The target is an RNA 2',3'-cyclic phosphodiesterase from Thalassovita, or possibly one domain of it. The binding site spans a helix, neighboring strands and a loop near the N-terminus.

Target sequence: MSRGDLRLFVALDLPEALREALMEVQDGLGVGREVPEENMHVTLAFLDGQSAPVVDALHDMLSAIRMVPVRLTVKGLDLFGGRRSNLVAARVEKVPELTALQEKVAQAARMAGIDLPRRRFKPHVTLMRFAGAMSPEARDRIAAYMAARGDHALDGGEAISFSLYQSHLREGGPVYEALATYPLIVAG

Starting design, a 63-residue minibinder: FDKEEFWKRVDFLAKIYSKFFKDKEEALKEFEERLRQYFKRYGIEDEELFQEFLRYFERYLDQ

In silico complex, binder last:
């Protein structure tokens, strides 16, 4: 029985060009607390706390995944956080490769003995957080930005890896440590 | 049996077990137990290598 479970998730790593473009979106929004560039990602699976042997088995299963790089297209923004709507995220299009990768990651987790909740896959990159309910002014700014720019598709290039991350809660917000990184390369 | 790949696997095990177990003696015990299971699963009967991995983990913890 393990002691001191780690807070874990699996995420697709973003290419630099997409991170830079999303930073421009953050600047254009100008409300809320910006998610740091290094924390931007597309979550594939939330794993929460898991025992050491399970994490070891998970790594084995994730290492076996063979997939081509995933084309990332961002189109639109969404508000998350339930009734409070305290997150703003960029919507990522569900292309077949992305859906297939998410399914392989979920299967790898199940083979390692992790009981993942069934959830609809809604790929996104969180950009802004709010401490509480969004002010009317902030909502108006987001709406105006979306009306002016929010429907333009942004070609984000290709993601060439995904990683197993540990989340550390720090005074300045979460810090993510990549425990392992898995390439998205299929020969031939 | 690919020794380089197995070494990478042991390195990951060392990283994870050092994070889960704060007490050095407990960490060594848990790592040894897991490593023994892994050797058994893959049919590896090389006690010298097993002891080499244990010494590696102990040095890892001392960092």
């Amino acid at each position: 029985m393990s002691r001191g479970d780690l807070r874990l998730f699996v995420a697709l790593d973003l290419p630099e060009a997409l991170r830079e473009a999303l930073m421009e979106v953050q600047d254009g929004l100008g409300v809320g607390r910006e998610v740091p560039e290094e924390n931007m990602h597309v979550t594939l699976a939330f794993l929460d706390g898991q025992s050491a042997p399970v994490v070891d088995a998970l790594h084995d299963m994730l290492s076996a995944i063979r997939m081509v790089p995933v084309r990332l297209t961002v189109k639109g923004l969404d508000l998350f956080g339930g009734r409070r709507s305290n997150l703003v995220a960029a919507r990522v299009e569900k292309v077949p490769e992305l859906t297939a990768l998410q399914e392989k990651v979920a299967q790898a987790a199940r083979m390692a003995g992790i009981d993942l909740p069934r959830r609809r896959f809604k790929p996104h990159v969180t950009l802004m957080r709010f401490a509480g309910a969004m002010s009317p002014e902030a909502r108006d700014r987001i709406a105006a930005y979306m009306a002016a720019r929010g429907d333009h598709a942004l070609d984000g290039g290709e993601a060439i890896s995904f990683s197993l991350y540990q989340s550390h809660l720090r005074e300045g917000g979460p810090v993510y440590e990549a425990l392992a990184t898995y390439p998205l390369i299929v020969a031939g | 049996f690919d020794k380089e790949e197995f070494w990478k696997r042991v390195d990951f095990l060392a990283k994870i077990y050092s994070k889960f177990f704060k007490d050095k003696e407990e960490a060594l015990k848990e790592f040894e137990e897991r490593l023994r299971q892994y050797f058994k699963r893959y049919g590896i009967e090389d006690e010298e290598l097993f002891q080499e991995f244990l010494r590696y983990f102990e040095r890892y913890l001392d960092q």

The target's helix presents A52, P53 and V55, then the more polar D56, H59 and D60. Its strands contribute L6, L164, Q166, E177, L179 and A180, and its loop G4. Each step changes the incumbent, the best binder so far. All structures here are computed, and the effect of each change is inferred from them rather than measured.

What does F20K, at the end of the binder's first helix, do? Predicted affinity falls sharply. F20 lies against the target's G4, L6, A52, V55 and their neighbors, whereas the lysine variant has no reliable placement. A charge is probably ill suited to this largely nonpolar patch.

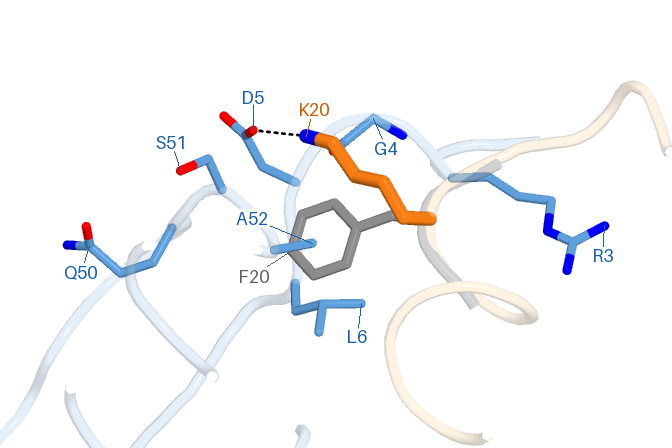
F20K near the target's G4, L6 and A52, with the old side chain in gray, the new one in orange and target residues in blue. In every panel, a dashed line is a polar contact in that particular model; the description keeps to bonds found in a majority of the models.

How does R9L, earlier in the same helix, fare? It is predicted to be harmless. R9 forms salt bridges with the target's D56 and D60, while leucine only grazes the target's H59. The binder's F12 and Y17 pick up contacts with D56, which may offset the loss. With no gain, R9 stays.

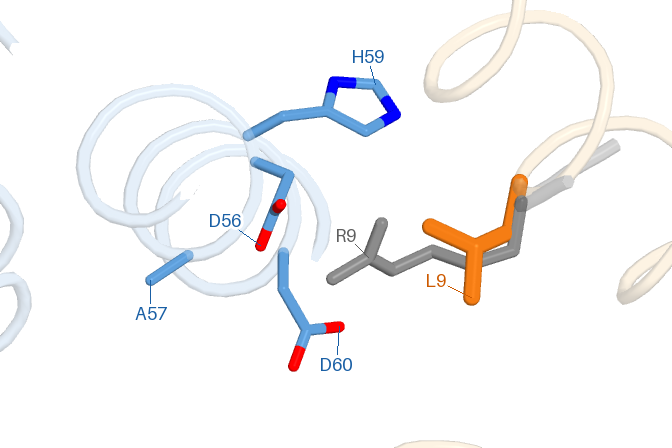
R9L beside the target's D56, H59 and D60.

What follows from Y38K in the binder's second helix? Predicted affinity rises greatly, and this variant becomes the incumbent. The tyrosine has no lasting contact with the target, but lysine forms salt bridges with its D56 and D60. These aspartates sit one helical turn apart, so a long, positive side chain can reach both, which likely explains the gain.

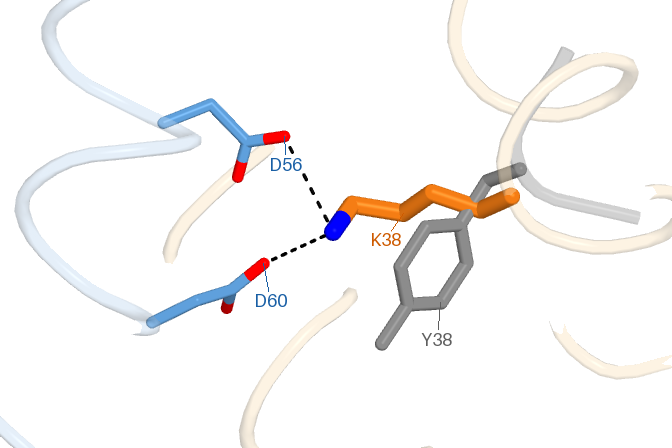
Y38K with the target's D56 and D60.

What happens when F20I is paired with F21M in the adjoining loop? The pair is predicted to weaken binding severely. Isoleucine keeps the target's G4, L6, S51 and A52 but loses Q50 and V55, and methionine gives up F21's contact with the target's A52. Branched isoleucine may fit poorly, or F21 may help hold the loop in shape; the pair cannot tell us which.

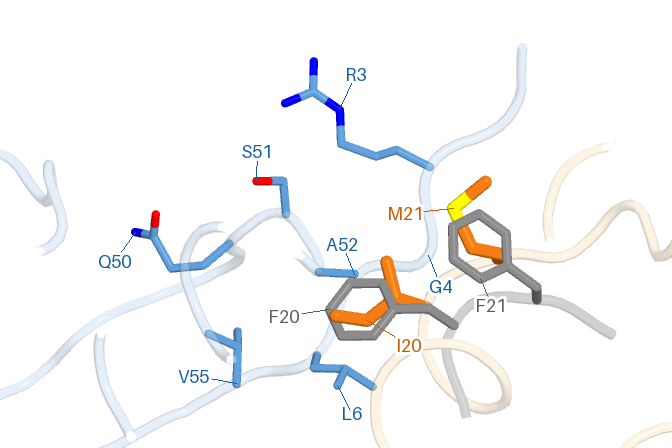
F20I and F21M near the target's L6, A52 and V55.

And L13F with I16A, both in the first helix? Together they are predicted to be very harmful. In the incumbent, L13 rests against the target's D56, and I16 against its A52 and V55. The variant cannot be placed with any certainty. Enlarging one side chain while shrinking the other plausibly spoils the helix's fit, though neither change is isolated.

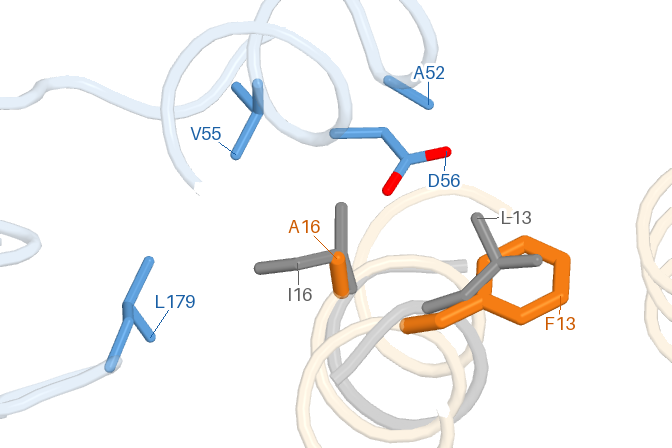
L13F and I16A with the target's A52, V55 and D56.

How do K19A and F21W act together? Predicted affinity drops steeply. K19 lies along the target's L6 and L179, hydrogen-bonds to Q166 and forms a salt bridge with E177, all beyond alanine's effective reach. Tryptophan preserves the contact with the target's A52, but the binder's F20 slips off Q50 and V55. Losing the lysine's network is a plausible cause, although the bulkier tryptophan may contribute.

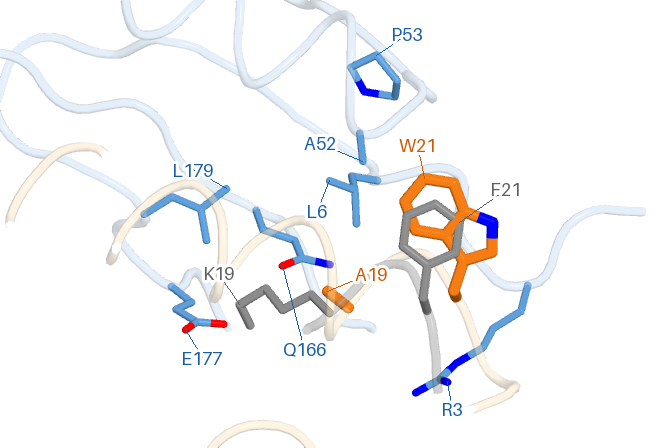
K19A and F21W with the target's A52, Q166, E177 and L179.

What is the effect of K38Q in the second helix? It is predicted to weaken binding. Lysine's salt bridges to the target's D56 and D60 give way to a faint touch. Glutamine is polar and fairly long but neutral, which suggests that the charge itself matters.

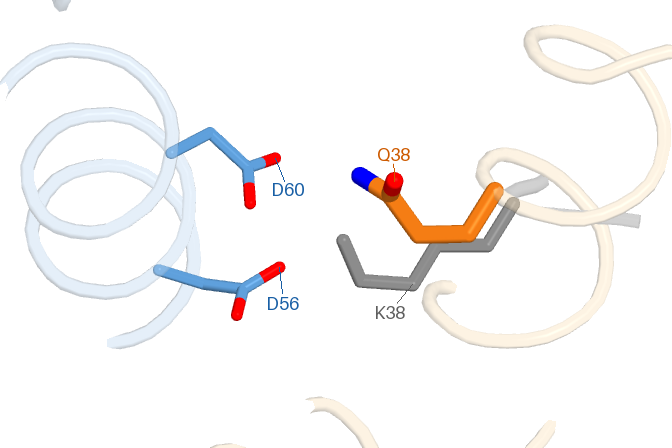
K38Q facing the target's D56 and D60.

What about K8E, a charge reversal in the first helix? This change is predicted to be helpful, and it joins the incumbent. K8 makes no persistent contact, whereas glutamate hydrogen-bonds to the target's H59, a side chain able to donate to a carboxylate. The binder's E26 and R34 also gain hydrogen bonds to the target backbone at S2 and P53, respectively, so the benefit may be partly indirect.

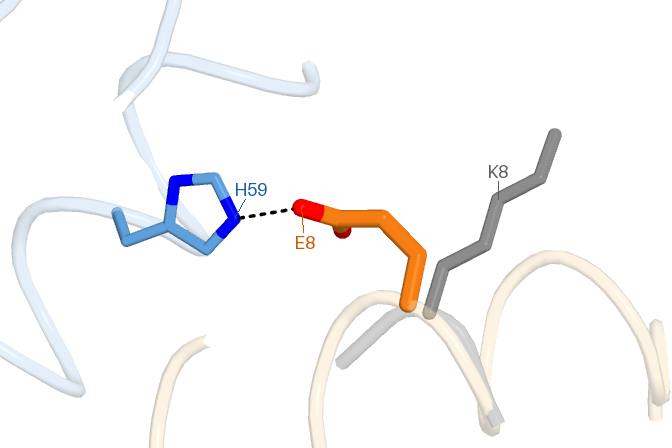
K8E next to the target's H59.

Where does Y42F, in the second helix, lead? Predicted affinity holds steady, and Y42 stays. The tyrosine does not regularly meet the target, and phenylalanine merely brushes its D60. The hydroxyl apparently does little for the interface.

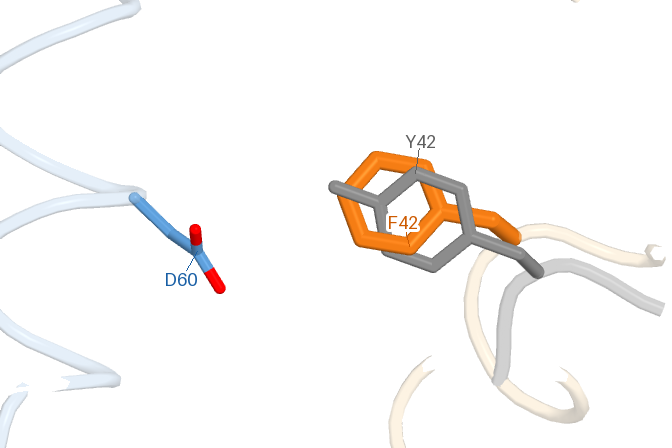
Y42F near the target's D60.

What does L13S do in the first helix? Predicted affinity falls. Serine replaces leucine's packing against the target's D56 with a hydrogen bond to it, while the binder's F21, E26 and R34 each lose a contact. A small polar group seems a poor substitute for leucine's fit, particularly since a new hydrogen bond must compete with water.

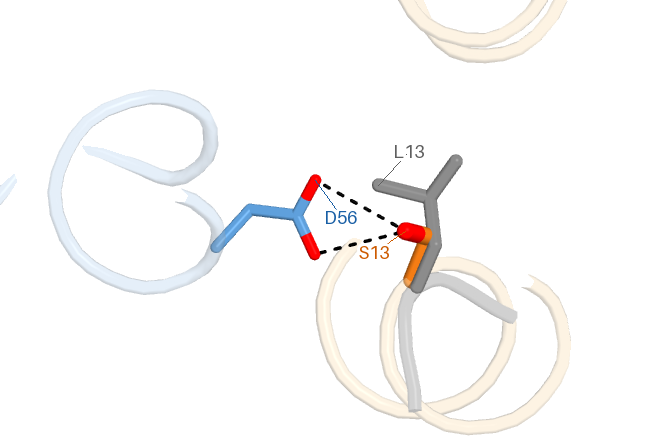
L13S beside the target's D56.

How does Y17E, a turn further along, turn out? It is predicted to be harmful. The tyrosine covers the target's A52, which glutamate hardly reaches, and the binder's F21 loses A52 too. A carboxylate probably offers little to this nonpolar spot and may be repelled by the target's nearby D56.

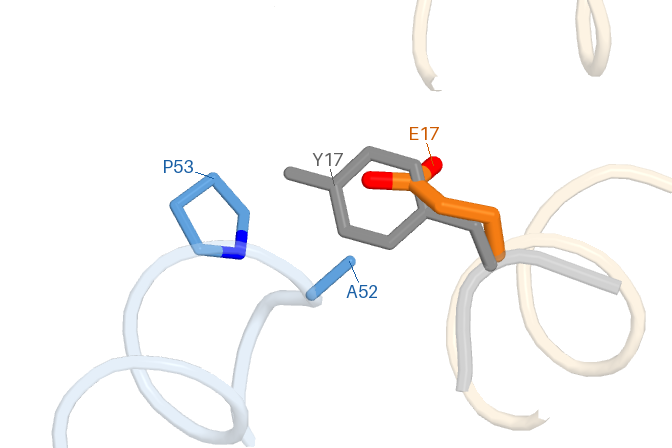
Y17E with the target's A52 and P53.

What comes of F12K in the first helix together with F21V in the loop? A large fall in predicted affinity follows. F12 nestles among the target's V55, H59, L164, L179 and A180, and F21 meets its A52; the variant finds no dependable binding position. Putting a charge in F12's mostly hydrophobic pocket is a likely cause, but valine's share is unknown.

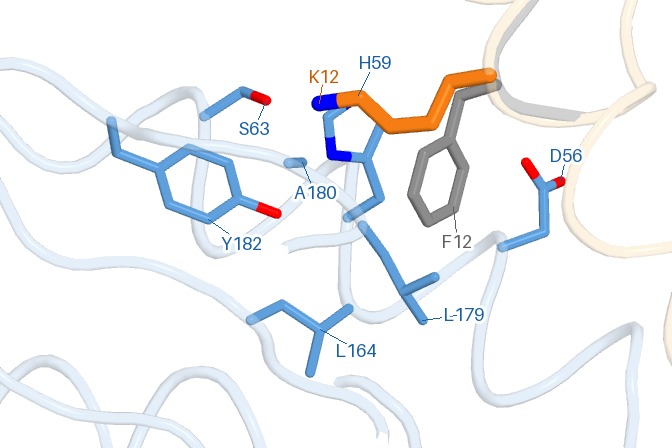
F12K, overlaid on the incumbent's pose, with the target's H59, L164, L179 and A180.

What is the result of R9K in the first helix? The change is predicted to be harmless, and R9 is retained. Either side chain forms a salt bridge with the target's D60, so arginine's guanidinium group appears to offer nothing special here.

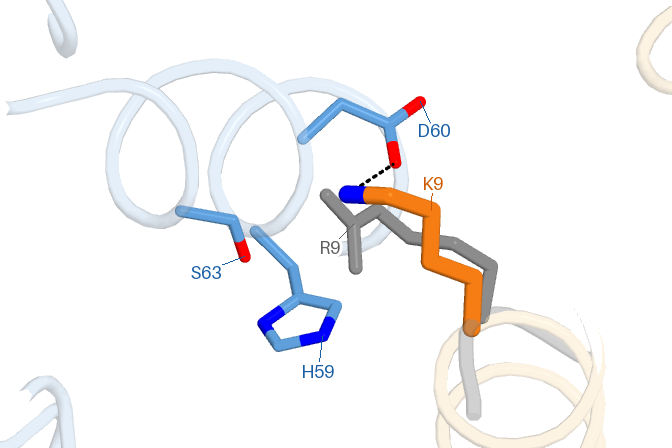
R9K near the target's H59, D60 and S63.

How about E26K in the second helix? Predicted affinity is essentially unchanged, so the incumbent stands. E26 touches the target's M1 and S2 and hydrogen-bonds to the S2 backbone, while lysine keeps none of this. Chain ends are often mobile, which may make such contacts worth little.

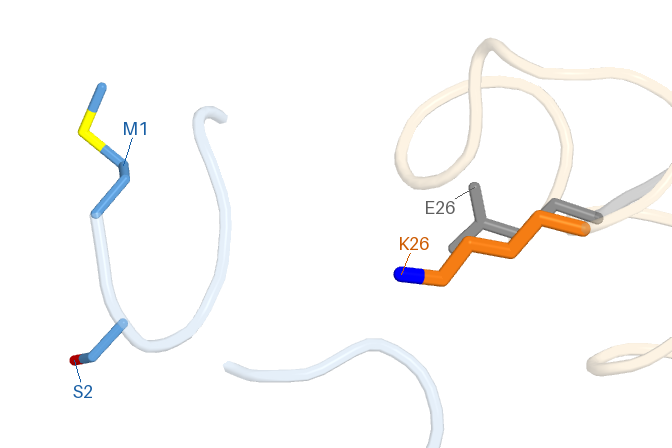
E26K with the target's M1 and S2.

What do Y17F and F20A do together in the first helix? They leave predicted affinity about level and are not kept. F17 covers the target's A52 and adds P53. A20 gives up F20's broad packing and its backbone hydrogen bond to the target's G4, while the binder's I16 gains the target's L6. The large ring at position 20 is thus dispensable in this setting, perhaps because its neighbors compensate.

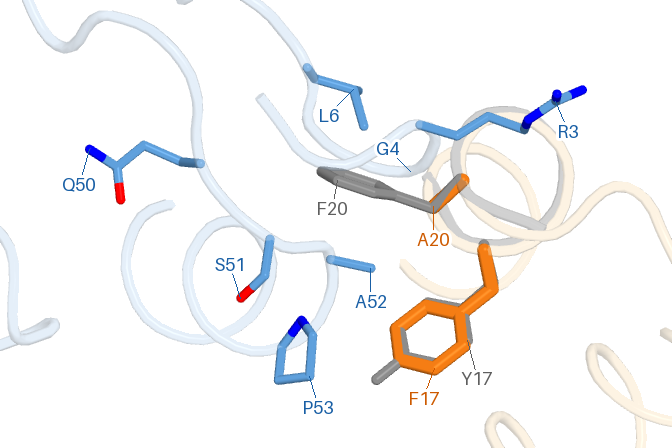
Y17F and F20A near the target's G4, L6, A52 and P53.

What happens with E26A in the second helix? It is predicted to be harmless, with no gain to carry forward. Alanine, like lysine, abandons the target's M1 and S2, reinforcing the inference that these contacts are incidental.

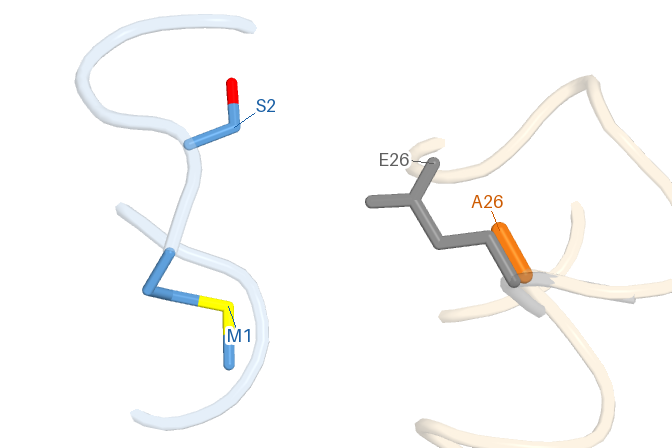
E26A with the target's M1 and S2.

How does K38L, in the same helix, compare? Binding is predicted to weaken. Leucine loses the salt bridges to the target's D56 and D60. The binder's R9 picks up D56, but its E8 lets go of the target's H59. Tyrosine, glutamine and leucine all trail lysine at this position, pointing to positive charge as the useful property.

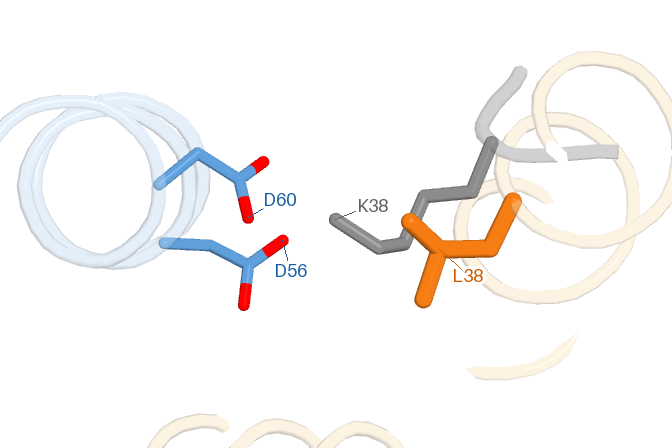
K38L facing the target's D56 and D60.

What does F20A do alongside K22P, in the loop after the first helix? The pair is predicted to strengthen binding and becomes the incumbent. A20 keeps only the target's G4, and proline loses K22's glancing contact with the target's S2. The binder's K38 now also packs against the target's D56, but the contacts do not readily explain the gain. Proline may stiffen the loop, though neither change is tested alone.

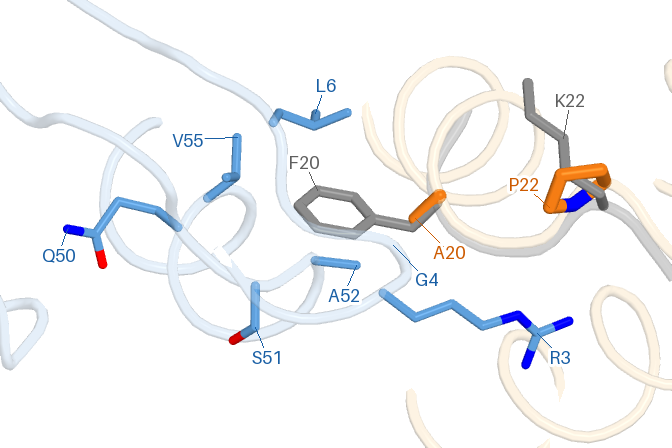
F20A and K22P near the target's G4, L6 and A52.

This is the best design overall. It carries K8E, F20A, K22P and Y38K, has a confidently modelled interface, and is predicted to bind far more strongly than the starting design.

Final sequence: FDKEEFWERVDFLAKIYSKAFPDKEEALKEFEERLRQKFKRYGIEDEELFQEFLRYFERYLDQ

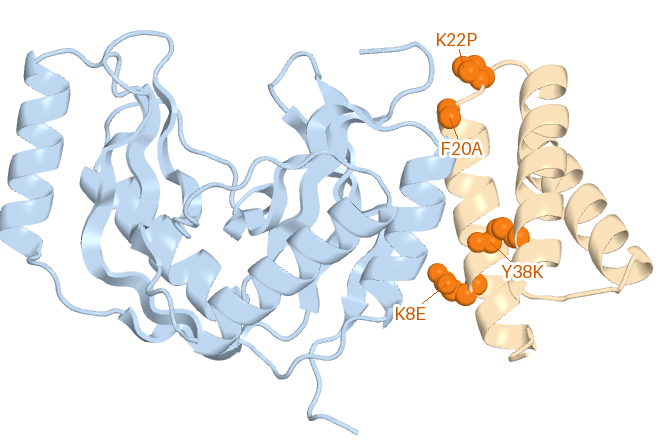
The final complex, with the target in pale blue, the binder in pale orange and side chains that differ from the start as orange spheres.

The predictions favor a binder that pairs charge with nonpolar packing. The clearest preference is lysine at binder position 38, facing the target's D56 and D60, with glutamate at position 8 for the target's H59. The binder's R9 and R34 also meet those aspartates, though position 9 is forgiving, as is position 26.

Along the binder's first helix, the favored design has leucine at 13, an aromatic ring at 17 over the target's A52, F12 in the pocket by the target's L179, I16 against its V55, and K19 reaching its Q166 and E177. The evidence for F12, I16 and K19, and for keeping F21 in the loop, comes from paired changes. Position 20 can be small, with alanine favored alongside proline at 22. The predictions argue against a neutral side chain at 38, serine at 13, and charge on the nonpolar face at 17, 20 and probably 12.